Designing an antibody Fv against a peptidyl-prolyl cis-trans isomerase

The target, a peptidyl-prolyl cis-trans isomerase from Gammaproteobacteria: MIRFETSHGAFVVELFPKEAPITVENFQRYVDDGHFDGTIFHRIVPGFVIQGGGFTADFVNKRTRAPISNEAQNGLKNLRGTLSMARTSDINSATSQFFVNLADNAFLDHGPRDFGYAVFGRSPYGC

The starting Fv, with heavy (H:) and light (L:) chains each numbered sequentially: VH: QVQLQQSGSEMARPGASVKLPCKASGDTFTSYYLHWVKQRHGHGPEWIGNIYPGEGLTNYAEKFKNKVTLTVDRSSRTVYMHLSRLTSEDSAVYYCTRGYGDAELAYWGQGTSLTVSS VL: DILMTQTPLSLPVSLGDQASISCRSSQNLLYLPLGDSLEWYLQRPGQSPKLLIYKVSNRASGVPDRFSGSGSGTDFTLKISRVEAEDLGIYYCFQDSQKSITFGGGTKLEIK

Predicted starting complex, target first:
Amino acid sequence: MIRFETSHGAFVVELFPKEAPITVENFQRYVDDGHFDGTIFHRIVPGFVIQGGGFTADFVNKRTRAPISNEAQNGLKNLRGTLSMARTSDINSATSQFFVNLADNAFLDHGPRDFGYAVFGRSPYGC
Amino acid sequence: QVQLQQSGSEMARPGASVKLPCKASGDTFTSYYLHWVKQRHGHGPEWIGNIYPGEGLTNYAEKFKNKVTLTVDRSSRTVYMHLSRLTSEDSAVYYCTRGYGDAELAYWGQGTSLTVSS
Amino acid sequence: DILMTQTPLSLPVSLGDQASISCRSSQNLLYLPLGDSLEWYLQRPGQSPKLLIYKVSNRASGVPDRFSGSGSGTDFTLKISRVEAEDLGIYYCFQDSQKSITFGGGTKLEIK
Repeated sequence: MIRFETSHGAFVVELFPKEAPITVENFQRYVDDGHFDGTIFHRIVPGFVIQGGGFTADFVNKRTRAPISNEAQNGLKNLRGTLSMARTSDINSATSQFFVNLADNAFLDHGPRDFGYAVFGRSPYGC
Repeated sequence: QVQLQQSGSEMARPGASVKLPCKASGDTFTSYYLHWVKQRHGHGPEWIGNIYPGEGLTNYAEKFKNKVTLTVDRSSRTVYMHLSRLTSEDSAVYYCTRGYGDAELAYWGQGTSLTVSS
Repeated sequence: DILMTQTPLSLPVSLGDQASISCRSSQNLLYLPLGDSLEWYLQRPGQSPKLLIYKVSNRASGVPDRFSGSGSGTDFTLKISRVEAEDLGIYYCFQDSQKSITFGGGTKLEIK
């Protein structure tokens, strides 16, 4: 359980270390380093996702560690309220950016069309 | 430097099948989907489908799903596009293309010109 | 599938002119969380397409700053601030929405 304090309230994240061990370890390290302090949700798509964890309010991209392997094959689905790792077209390019699913986004799950996006946690409050 | 090597020209007769190679070199072969694009002379490009070489996962545009099969030989770093039951409508240039970073179709092969004629 | 409509089909210019090319999608692309891949390509005669712009407004490596992309929702624009001879050819927009992958029909940039 990780608590984020924002100007509009707090939200809590439950992590899934059994299903996404690499991703959770990576996320926890960024949390422990204070990496997310001062970051914003820089991309908001209503009814779909909110994305953050990489940019400050001045749109300065914070430095990151090396990317991690994509754990999208872990059986977890991109359901409303879950957290998943953002990445580029390189499947194994996730670093610190993540998104919160605002809907059940099945097309983000591992499958033939796309390798998918690794779910690693959920927020009981949604967004 | 990422390079996508294609054959230059292919000839086929109506009703036959053809297998078009795309050999990748440079960086990692297994991190990006490889896409195929058809372009008939005087027409715009059409997306055919893609393949993830790491697991052989494939996805096809509806109009091509009964015409095209994509396969991969990981040891030679080569993706193949199989075209079946060829007609004159299949005469076109076929490109393979791949992403880089946030760009989806960043690197392009030089294209294979397929001519289907009796 | 998402239909991508380009206008104009042909854009005659003089060298040094500003040029503007429109691409309109049949659906809002803002629902793309991470694959927001509205891209622009130039295809010169006898060549493969060459990436100019990715993610609406980012220039690809080696693309001159006279090229700029903009837009949101369903309406996207490629601008060339001062057309040079090497810019002549056919321009295509492209989208990968994670739901479908499609190209525009093209806009030919040619000398008046």

All structures and binding effects described here are model predictions, not experimental findings.

True or false: the H:Gly99Asp + H:Gly101Arg + H:Glu104Arg + L:Pro33Ala variant binds less tightly than its parent, the best design so far? True, by prediction, so the parent stays. In the parent, H:Gly101 hydrogen-bonds through its backbone to target Ser89, which H:Gly99 and H:Glu104 only graze. L:Pro33 bonds to target Arg43 and rests against Phe48 and Leu108. The variant has no reliable pose, but charged replacements for glycine may crowd the heavy loop, while alanine gives up proline's rigidity and some nonpolar surface.

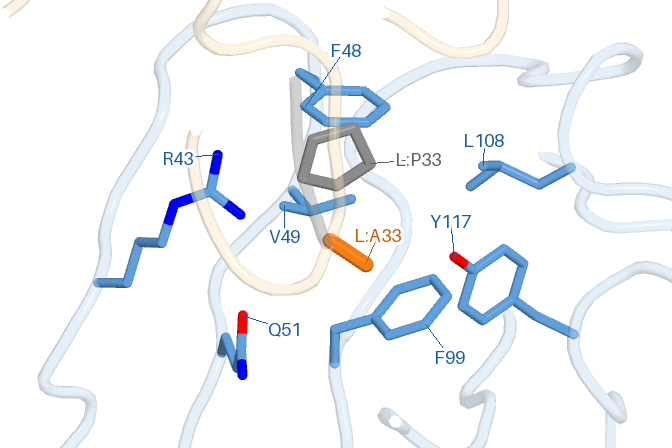
L:Pro33Ala near target Arg43, Phe48 and Leu108, with the old side chain gray, the new one orange and target residues blue. Dashes in these pictures mark polar contacts in a single prediction; some don't hold up in repeat predictions, and the text doesn't count them.

Could you say whether H:Ser31Tyr + L:Asp36Thr favors binding? It is predicted to be unfavorable, and is dropped. H:Ser31 makes a backbone-to-backbone hydrogen bond with target Ile91, while L:Asp36 has no lasting contact. A large ring might disturb that close approach, but the variant's placement is too uncertain to blame either change.

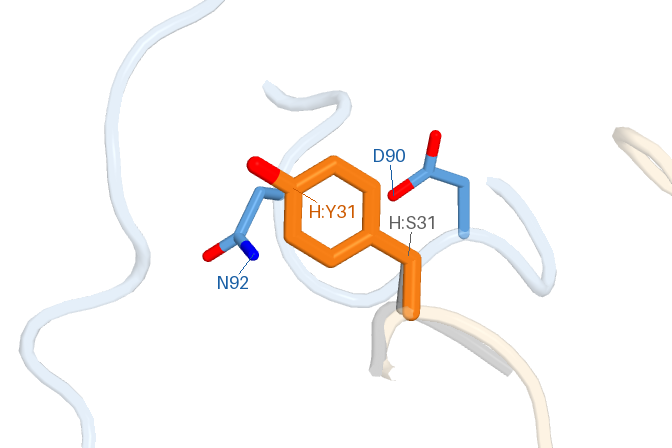
H:Ser31Tyr overlaid on the parent's pose, beside target Asp90 and Asn92.

What would you predict for target engagement with H:Asn50His + L:Leu30Gln? It is probably stronger, and this variant becomes the parent. H:Asn50 had no steady partner, whereas histidine reaches the backbone of target Arg113 with a hydrogen bond. L:Leu30 only brushed target Arg43 and Val45; glutamine bonds to the first through its backbone and packs against the second. Elsewhere, H:Glu55 gains a bond to target His110, while L:Gln98 loses one to Asp114 and L:Lys99 leaves Phe107. Both changed positions now engage the target, so either could be responsible.

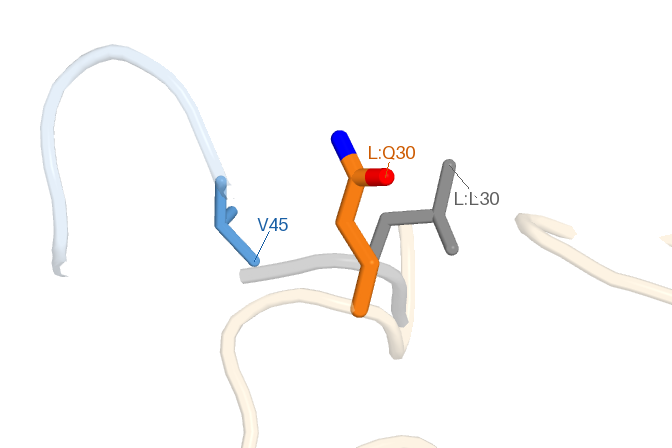
L:Leu30Gln beside target Val45.

Is H:Tyr52Glu + H:Asn59Arg + H:Gly99Lys + L:Gly35Arg bad news for binding? Yes, predicted binding suffers badly, and the parent stays. H:Tyr52 covered target Ile91 and Phe115, a greasy patch poorly suited to glutamate. H:Asn59 lay against target Arg113 and L:Gly35 just reached Arg43, so both new arginines risk meeting a like charge. Lysine also adds bulk where H:Gly99 skims target Ser89. With no trustworthy pose, these explanations remain inferences.

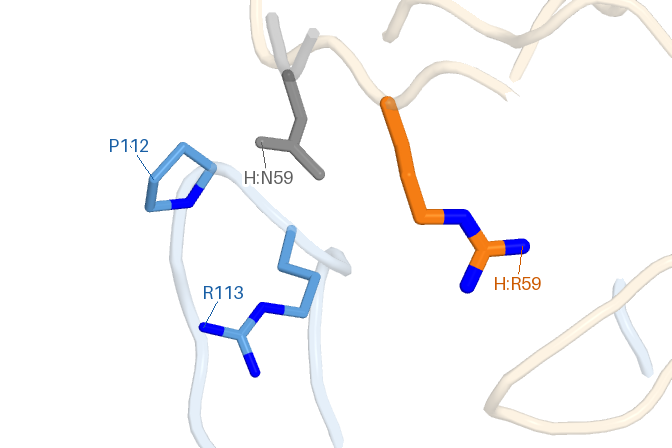
H:Asn59Arg near target Pro112 and Arg113.

How does binding shift, if at all, with H:Glu104Ser + L:Tyr31Leu? The prediction shifts sharply downward, and neither change is kept. L:Tyr31, in CDR-L1, lay against target Val45 and Phe48, while H:Glu104 hardly met Ser89. Leucine is hydrophobic but lacks a broad, flat ring, which makes it the likelier culprit, although the changes come together and the model cannot place the variant with confidence.

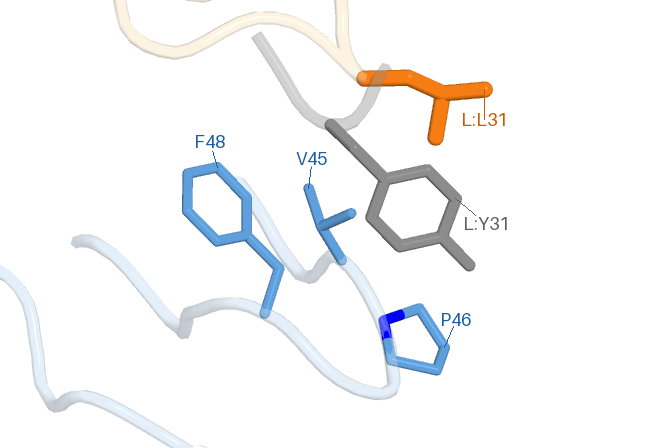
L:Tyr31Leu near target Val45, Pro46 and Phe48.

Does H:Tyr32Trp + H:Gly99Ser + L:Leu32Phe + L:Gly35Leu help or hurt? It hurts predicted binding greatly and is discarded. H:Tyr32 packed against target Ser89 and Asp90, with H:Gly99 at the edge of Ser89. L:Leu32 bonded through its backbone to target Arg43, with L:Gly35 close by. Every replacement is larger, so crowding is plausible, though no dependable pose shows it.

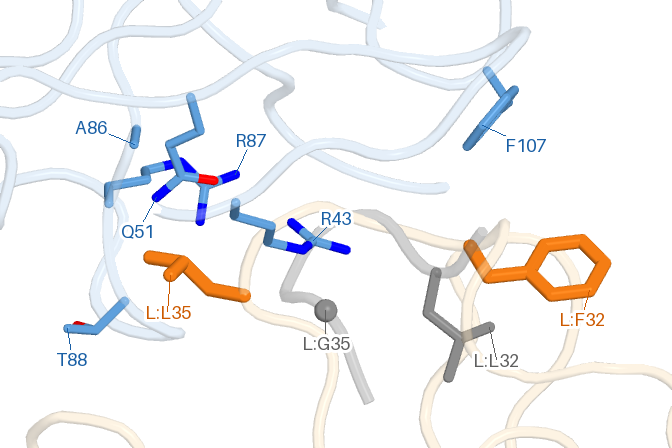
L:Leu32Phe + L:Gly35Leu near target Arg43, Gln51, Thr88 and Phe107.

True or false: the L:Leu32Ser variant binds less tightly than the parent? False; it is predicted to bind more tightly and takes over as parent. Serine keeps leucine's backbone hydrogen bond to target Arg43, and the differences appear on the heavy chain. H:Tyr33 gains a bond to the backbone of target Asp114, H:His50 packs against Arg113 and H:Glu55 bonds to Gln73, while H:Ser31 and H:Tyr32 loosen their hold on the Ser89 to Ile91 stretch. Where the backbone does the binding, a smaller side chain may let the Fv settle more comfortably.

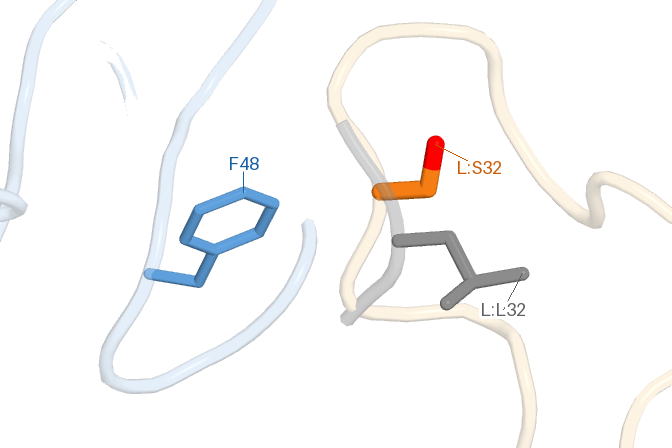
L:Leu32Ser beside target Phe48.

Would you call L:Ser32Leu + L:Gln98Gly favorable? It is unfavorable in the model, so the parent stands. Both positions keep their backbone bonds, to target Arg43 and Arg113 respectively, but glycine loses glutamine's packing against Phe107. H:Ser31 and H:Tyr32 recover their earlier contacts, while H:Tyr33 loses its bonds to target Gly111 and Asp114 and its packing on Phe115. Since serine alone outperformed leucine, the reversal could explain the decline without any fault in the glycine.

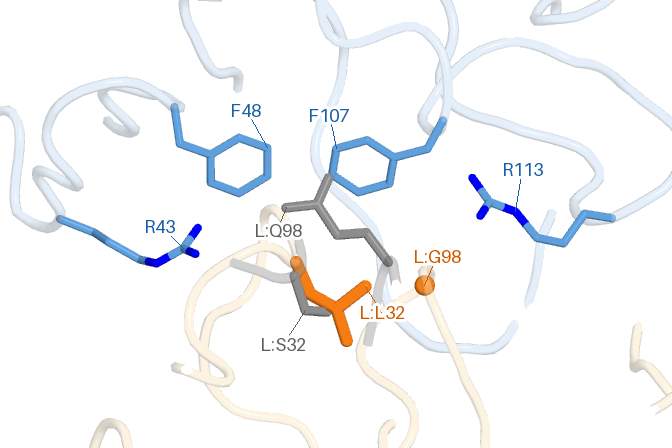
L:Ser32Leu + L:Gln98Gly with target Arg43, Phe48, Phe107 and Arg113.

What consequence do you expect from H:Ser31Met + H:Tyr32Ile + H:Tyr100Trp + H:Asp102Ser? Engagement is probably much weaker, and the variant is set aside. The first three positions only skim the target loop around Ile91 in this parent, but H:Asp102 forms a salt bridge with target Arg87, albeit near the like charge of Asp114. Serine cannot keep that bridge. Its loss may matter, as may reshaping two loops at once; no reliable pose emerges to settle it.

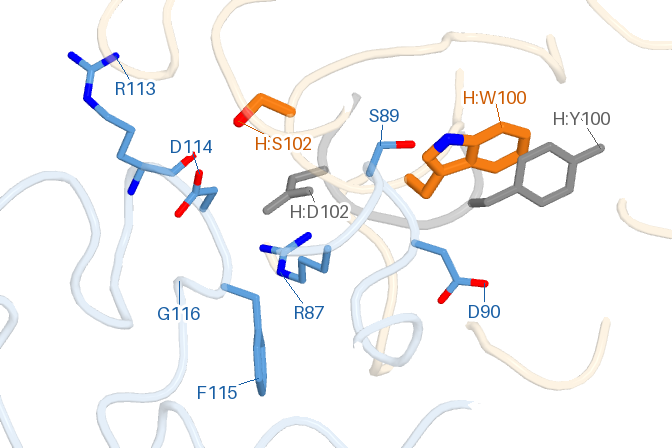
H:Asp102Ser + H:Tyr100Trp overlaid on the parent's pose, near target Arg87, Ser89, Asp90 and Asp114.

Is H:Tyr33Phe + H:Tyr100Lys + L:Ser97Thr + L:Gln98Gly bad news? No, predicted binding rises, and all four changes carry forward. H:Tyr33 bonded to the backbone of target Gly111, Asp114 and Phe115; phenylalanine, lacking the hydroxyl, simply packs against Ile91 and Asp114. H:Lys100 stays peripheral, like the tyrosine before it. L:Thr97 and L:Gly98 lose their predecessors' backbone bonds to target Arg113 in this pose and only graze Phe107. H:His50 and H:Glu55 also shed contacts, but H:Ser31 and H:Tyr32 regain the Ser89 to Ile91 stretch. Better packing may outweigh the lost bonds, though the contacts do not clearly explain the gain.

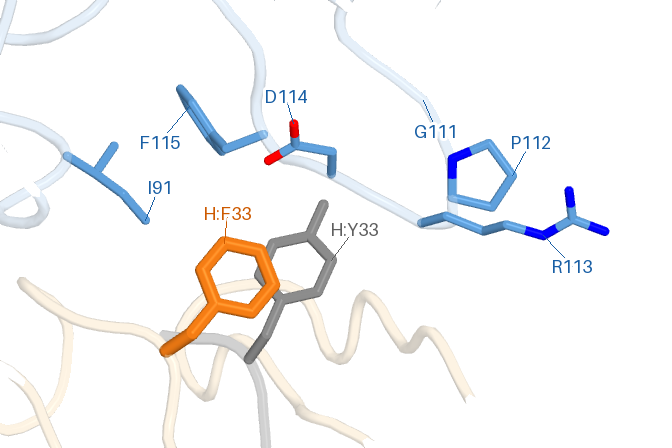
H:Tyr33Phe with target Ile91 and the loop from Gly111 to Phe115.

Which way does binding move with H:Tyr52Trp + H:Glu104Tyr? It moves upward in the prediction, giving a new parent. Tryptophan covers the same target Ile91 and Phe115 with a broader ring, and H:Tyr104 packs against Ser89, which glutamate scarcely reached. L:Pro33 regains its backbone bond to target Arg43, while H:Glu55 loses contact with His110 and Phe115, and H:Leu57 with Pro112. Either new ring could be helping by burying more surface.

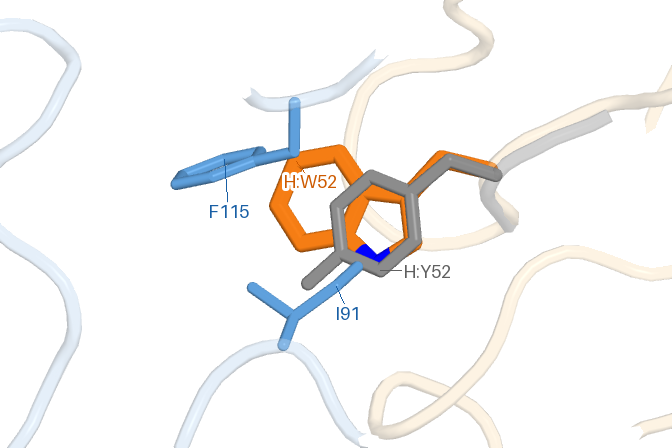
H:Tyr52Trp against target Ile91 and Phe115.

Does H:Tyr32Phe + H:Leu57Lys + H:Asp102Pro + L:Gln30Glu help or hurt? It hurts badly by prediction, leaving the parent in place. H:Tyr32 loses its hydroxyl beside the polar target Ser89 and Asp90, and proline constrains CDR-H3 where H:Asp102 grazed Thr88. Charges replace H:Leu57, which rested on target Phe115, and L:Gln30, which bonded to Arg43 and lay against Val45. Those nonpolar neighbors may resist charge, but the pose is too uncertain to tell.

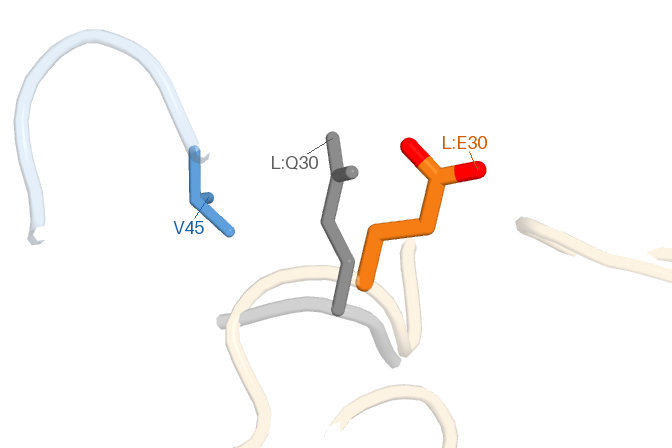
L:Gln30Glu overlaid on the parent's pose, beside target Val45.

True or false: the L:Gly98Pro variant binds less tightly than the parent? True, according to the model, so glycine stays. In this parent, L:Gly98 again makes a backbone bond to target Arg113. Proline keeps it and adds packing against Phe107, but neighboring L:Lys99 loses its own contact with that ring. Proline's stiffness may shift CDR-L3, so that one contact merely displaces another.

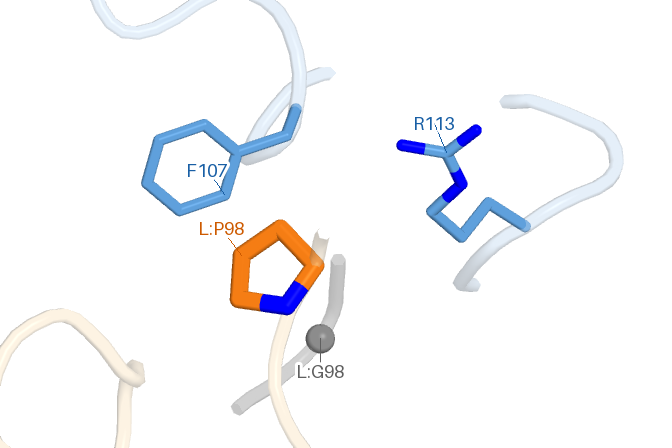
L:Gly98Pro with target Phe107 and Arg113.

Is L:Leu34His + L:Thr97Val a favorable pair? No, it is predicted to be strongly unfavorable and is dropped. Histidine packs against target Thr88 as leucine did, and valine gains a backbone bond to Arg113 where threonine only brushed Phe107. H:Gly101 and H:Asp102 pick up contacts with target Thr88, and L:Pro33 with target Phe99. However, both L:Pro33 and L:Lys99 come off Phe107. Uncovering that ring, or burying a polar histidine, may be costly, though the contacts hardly account for so large a fall.

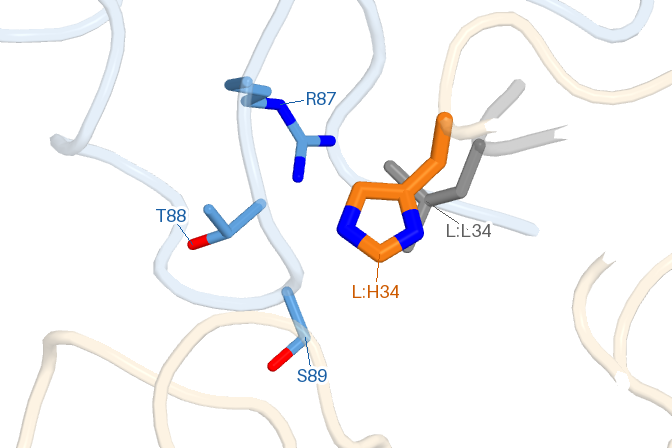
L:Leu34His beside target Arg87, Thr88 and Ser89.

What do you predict for H:Ser31Asn + L:Leu34Ile? There is probably little change in engagement, and the parent is retained. Asparagine keeps the backbone bond to target Ile91 and adds hydrogen bonds to Asp90 and Asn92, while isoleucine preserves the packing on Thr88. H:Leu57 and H:Asp102 gain contacts with target Gly111 and Thr88 respectively. The new polar bonds may only repay the cost of displacing water, or the two changes may offset each other.

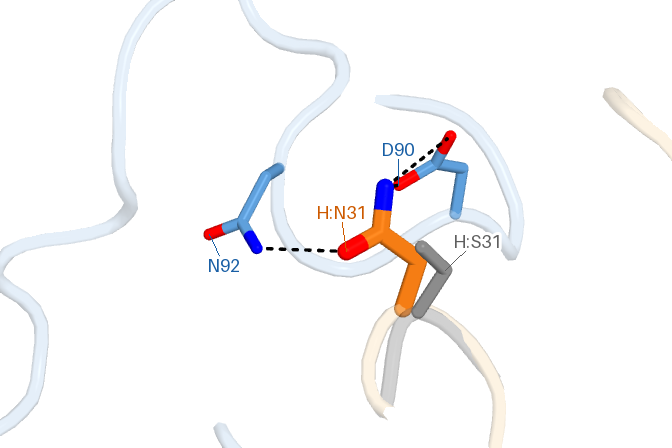
H:Ser31Asn beside target Asp90 and Asn92.

Is H:Leu57Val bad news for binding? Yes, predicted binding suffers, and leucine stays. Leucine reaches target Phe115, whereas the shorter valine only skims His110, Gly111 and Pro112. H:Asp102 gains packing on target Thr88, apparently too little to compensate. Reach seems to matter here as well as hydrophobicity.

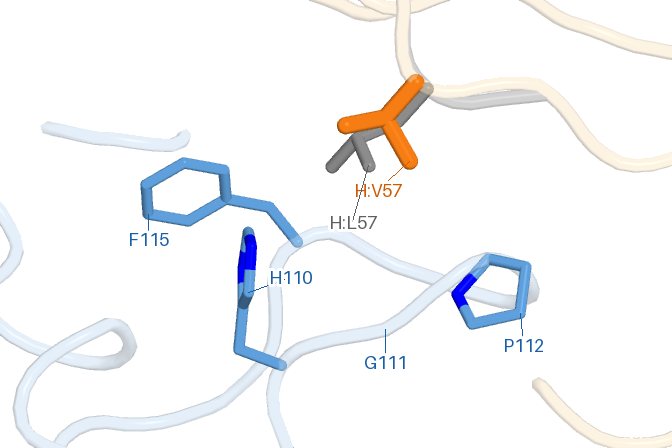
H:Leu57Val near target His110, Gly111, Pro112 and Phe115.

The best design overall is the variant that introduced H:Tyr52Trp + H:Glu104Tyr. It also carries H:Tyr33Phe + H:Asn50His + H:Tyr100Lys + L:Leu30Gln + L:Leu32Ser + L:Ser97Thr + L:Gln98Gly. It has a confidently modelled interface and is predicted to bind far better than the starting Fv.

Its sequence: VH: QVQLQQSGSEMARPGASVKLPCKASGDTFTSYFLHWVKQRHGHGPEWIGHIWPGEGLTNYAEKFKNKVTLTVDRSSRTVYMHLSRLTSEDSAVYYCTRGKGDAYLAYWGQGTSLTVSS VL: DILMTQTPLSLPVSLGDQASISCRSSQNLQYSPLGDSLEWYLQRPGQSPKLLIYKVSNRASGVPDRFSGSGSGTDFTLKISRVEAEDLGIYYCFQDTGKSITFGGGTKLEIK

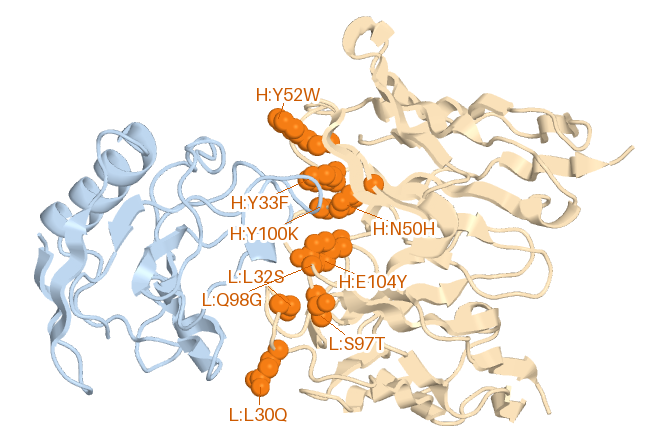
The whole final complex, with the target pale blue, the binder pale orange and side chains that differ from the start as orange spheres.

For this target, the predictions favor nonpolar cover on the hydrophobic patches: H:Phe33 and H:Trp52 over target Ile91 and Phe115, the longer H:Leu57 reaching Phe115, L:Tyr31 on Val45 and Phe48, and L:Pro33 on Phe107, Leu108 and Tyr117. L:Lys99 also lies against Phe107, and an aliphatic residue at L:34 suits Thr88.

The polar anchors mostly involve backbone. L:Gln30, L:Ser32 and L:Pro33 hold target Arg43, while H:His50, L:Gly98 and L:Lys99 hold Arg113. H:Ser31, H:Gly101 and H:Ala103 bond to the Ser89 to Ile91 stretch, with H:Tyr32 and H:Tyr104 packed alongside. Small residues suit many of these positions, most clearly serine at L:32.

The single changes argue against leucine at L:32, proline at L:98 and shortening H:57 to valine. Less certainly, because they come in combinations, the predictions discourage replacing the glycines at H:99, H:101 and L:35, putting charge on the hydrophobic patches, and pointing arginines at the target's own. Extra hydrogen bonds alone do not reliably improve predicted binding.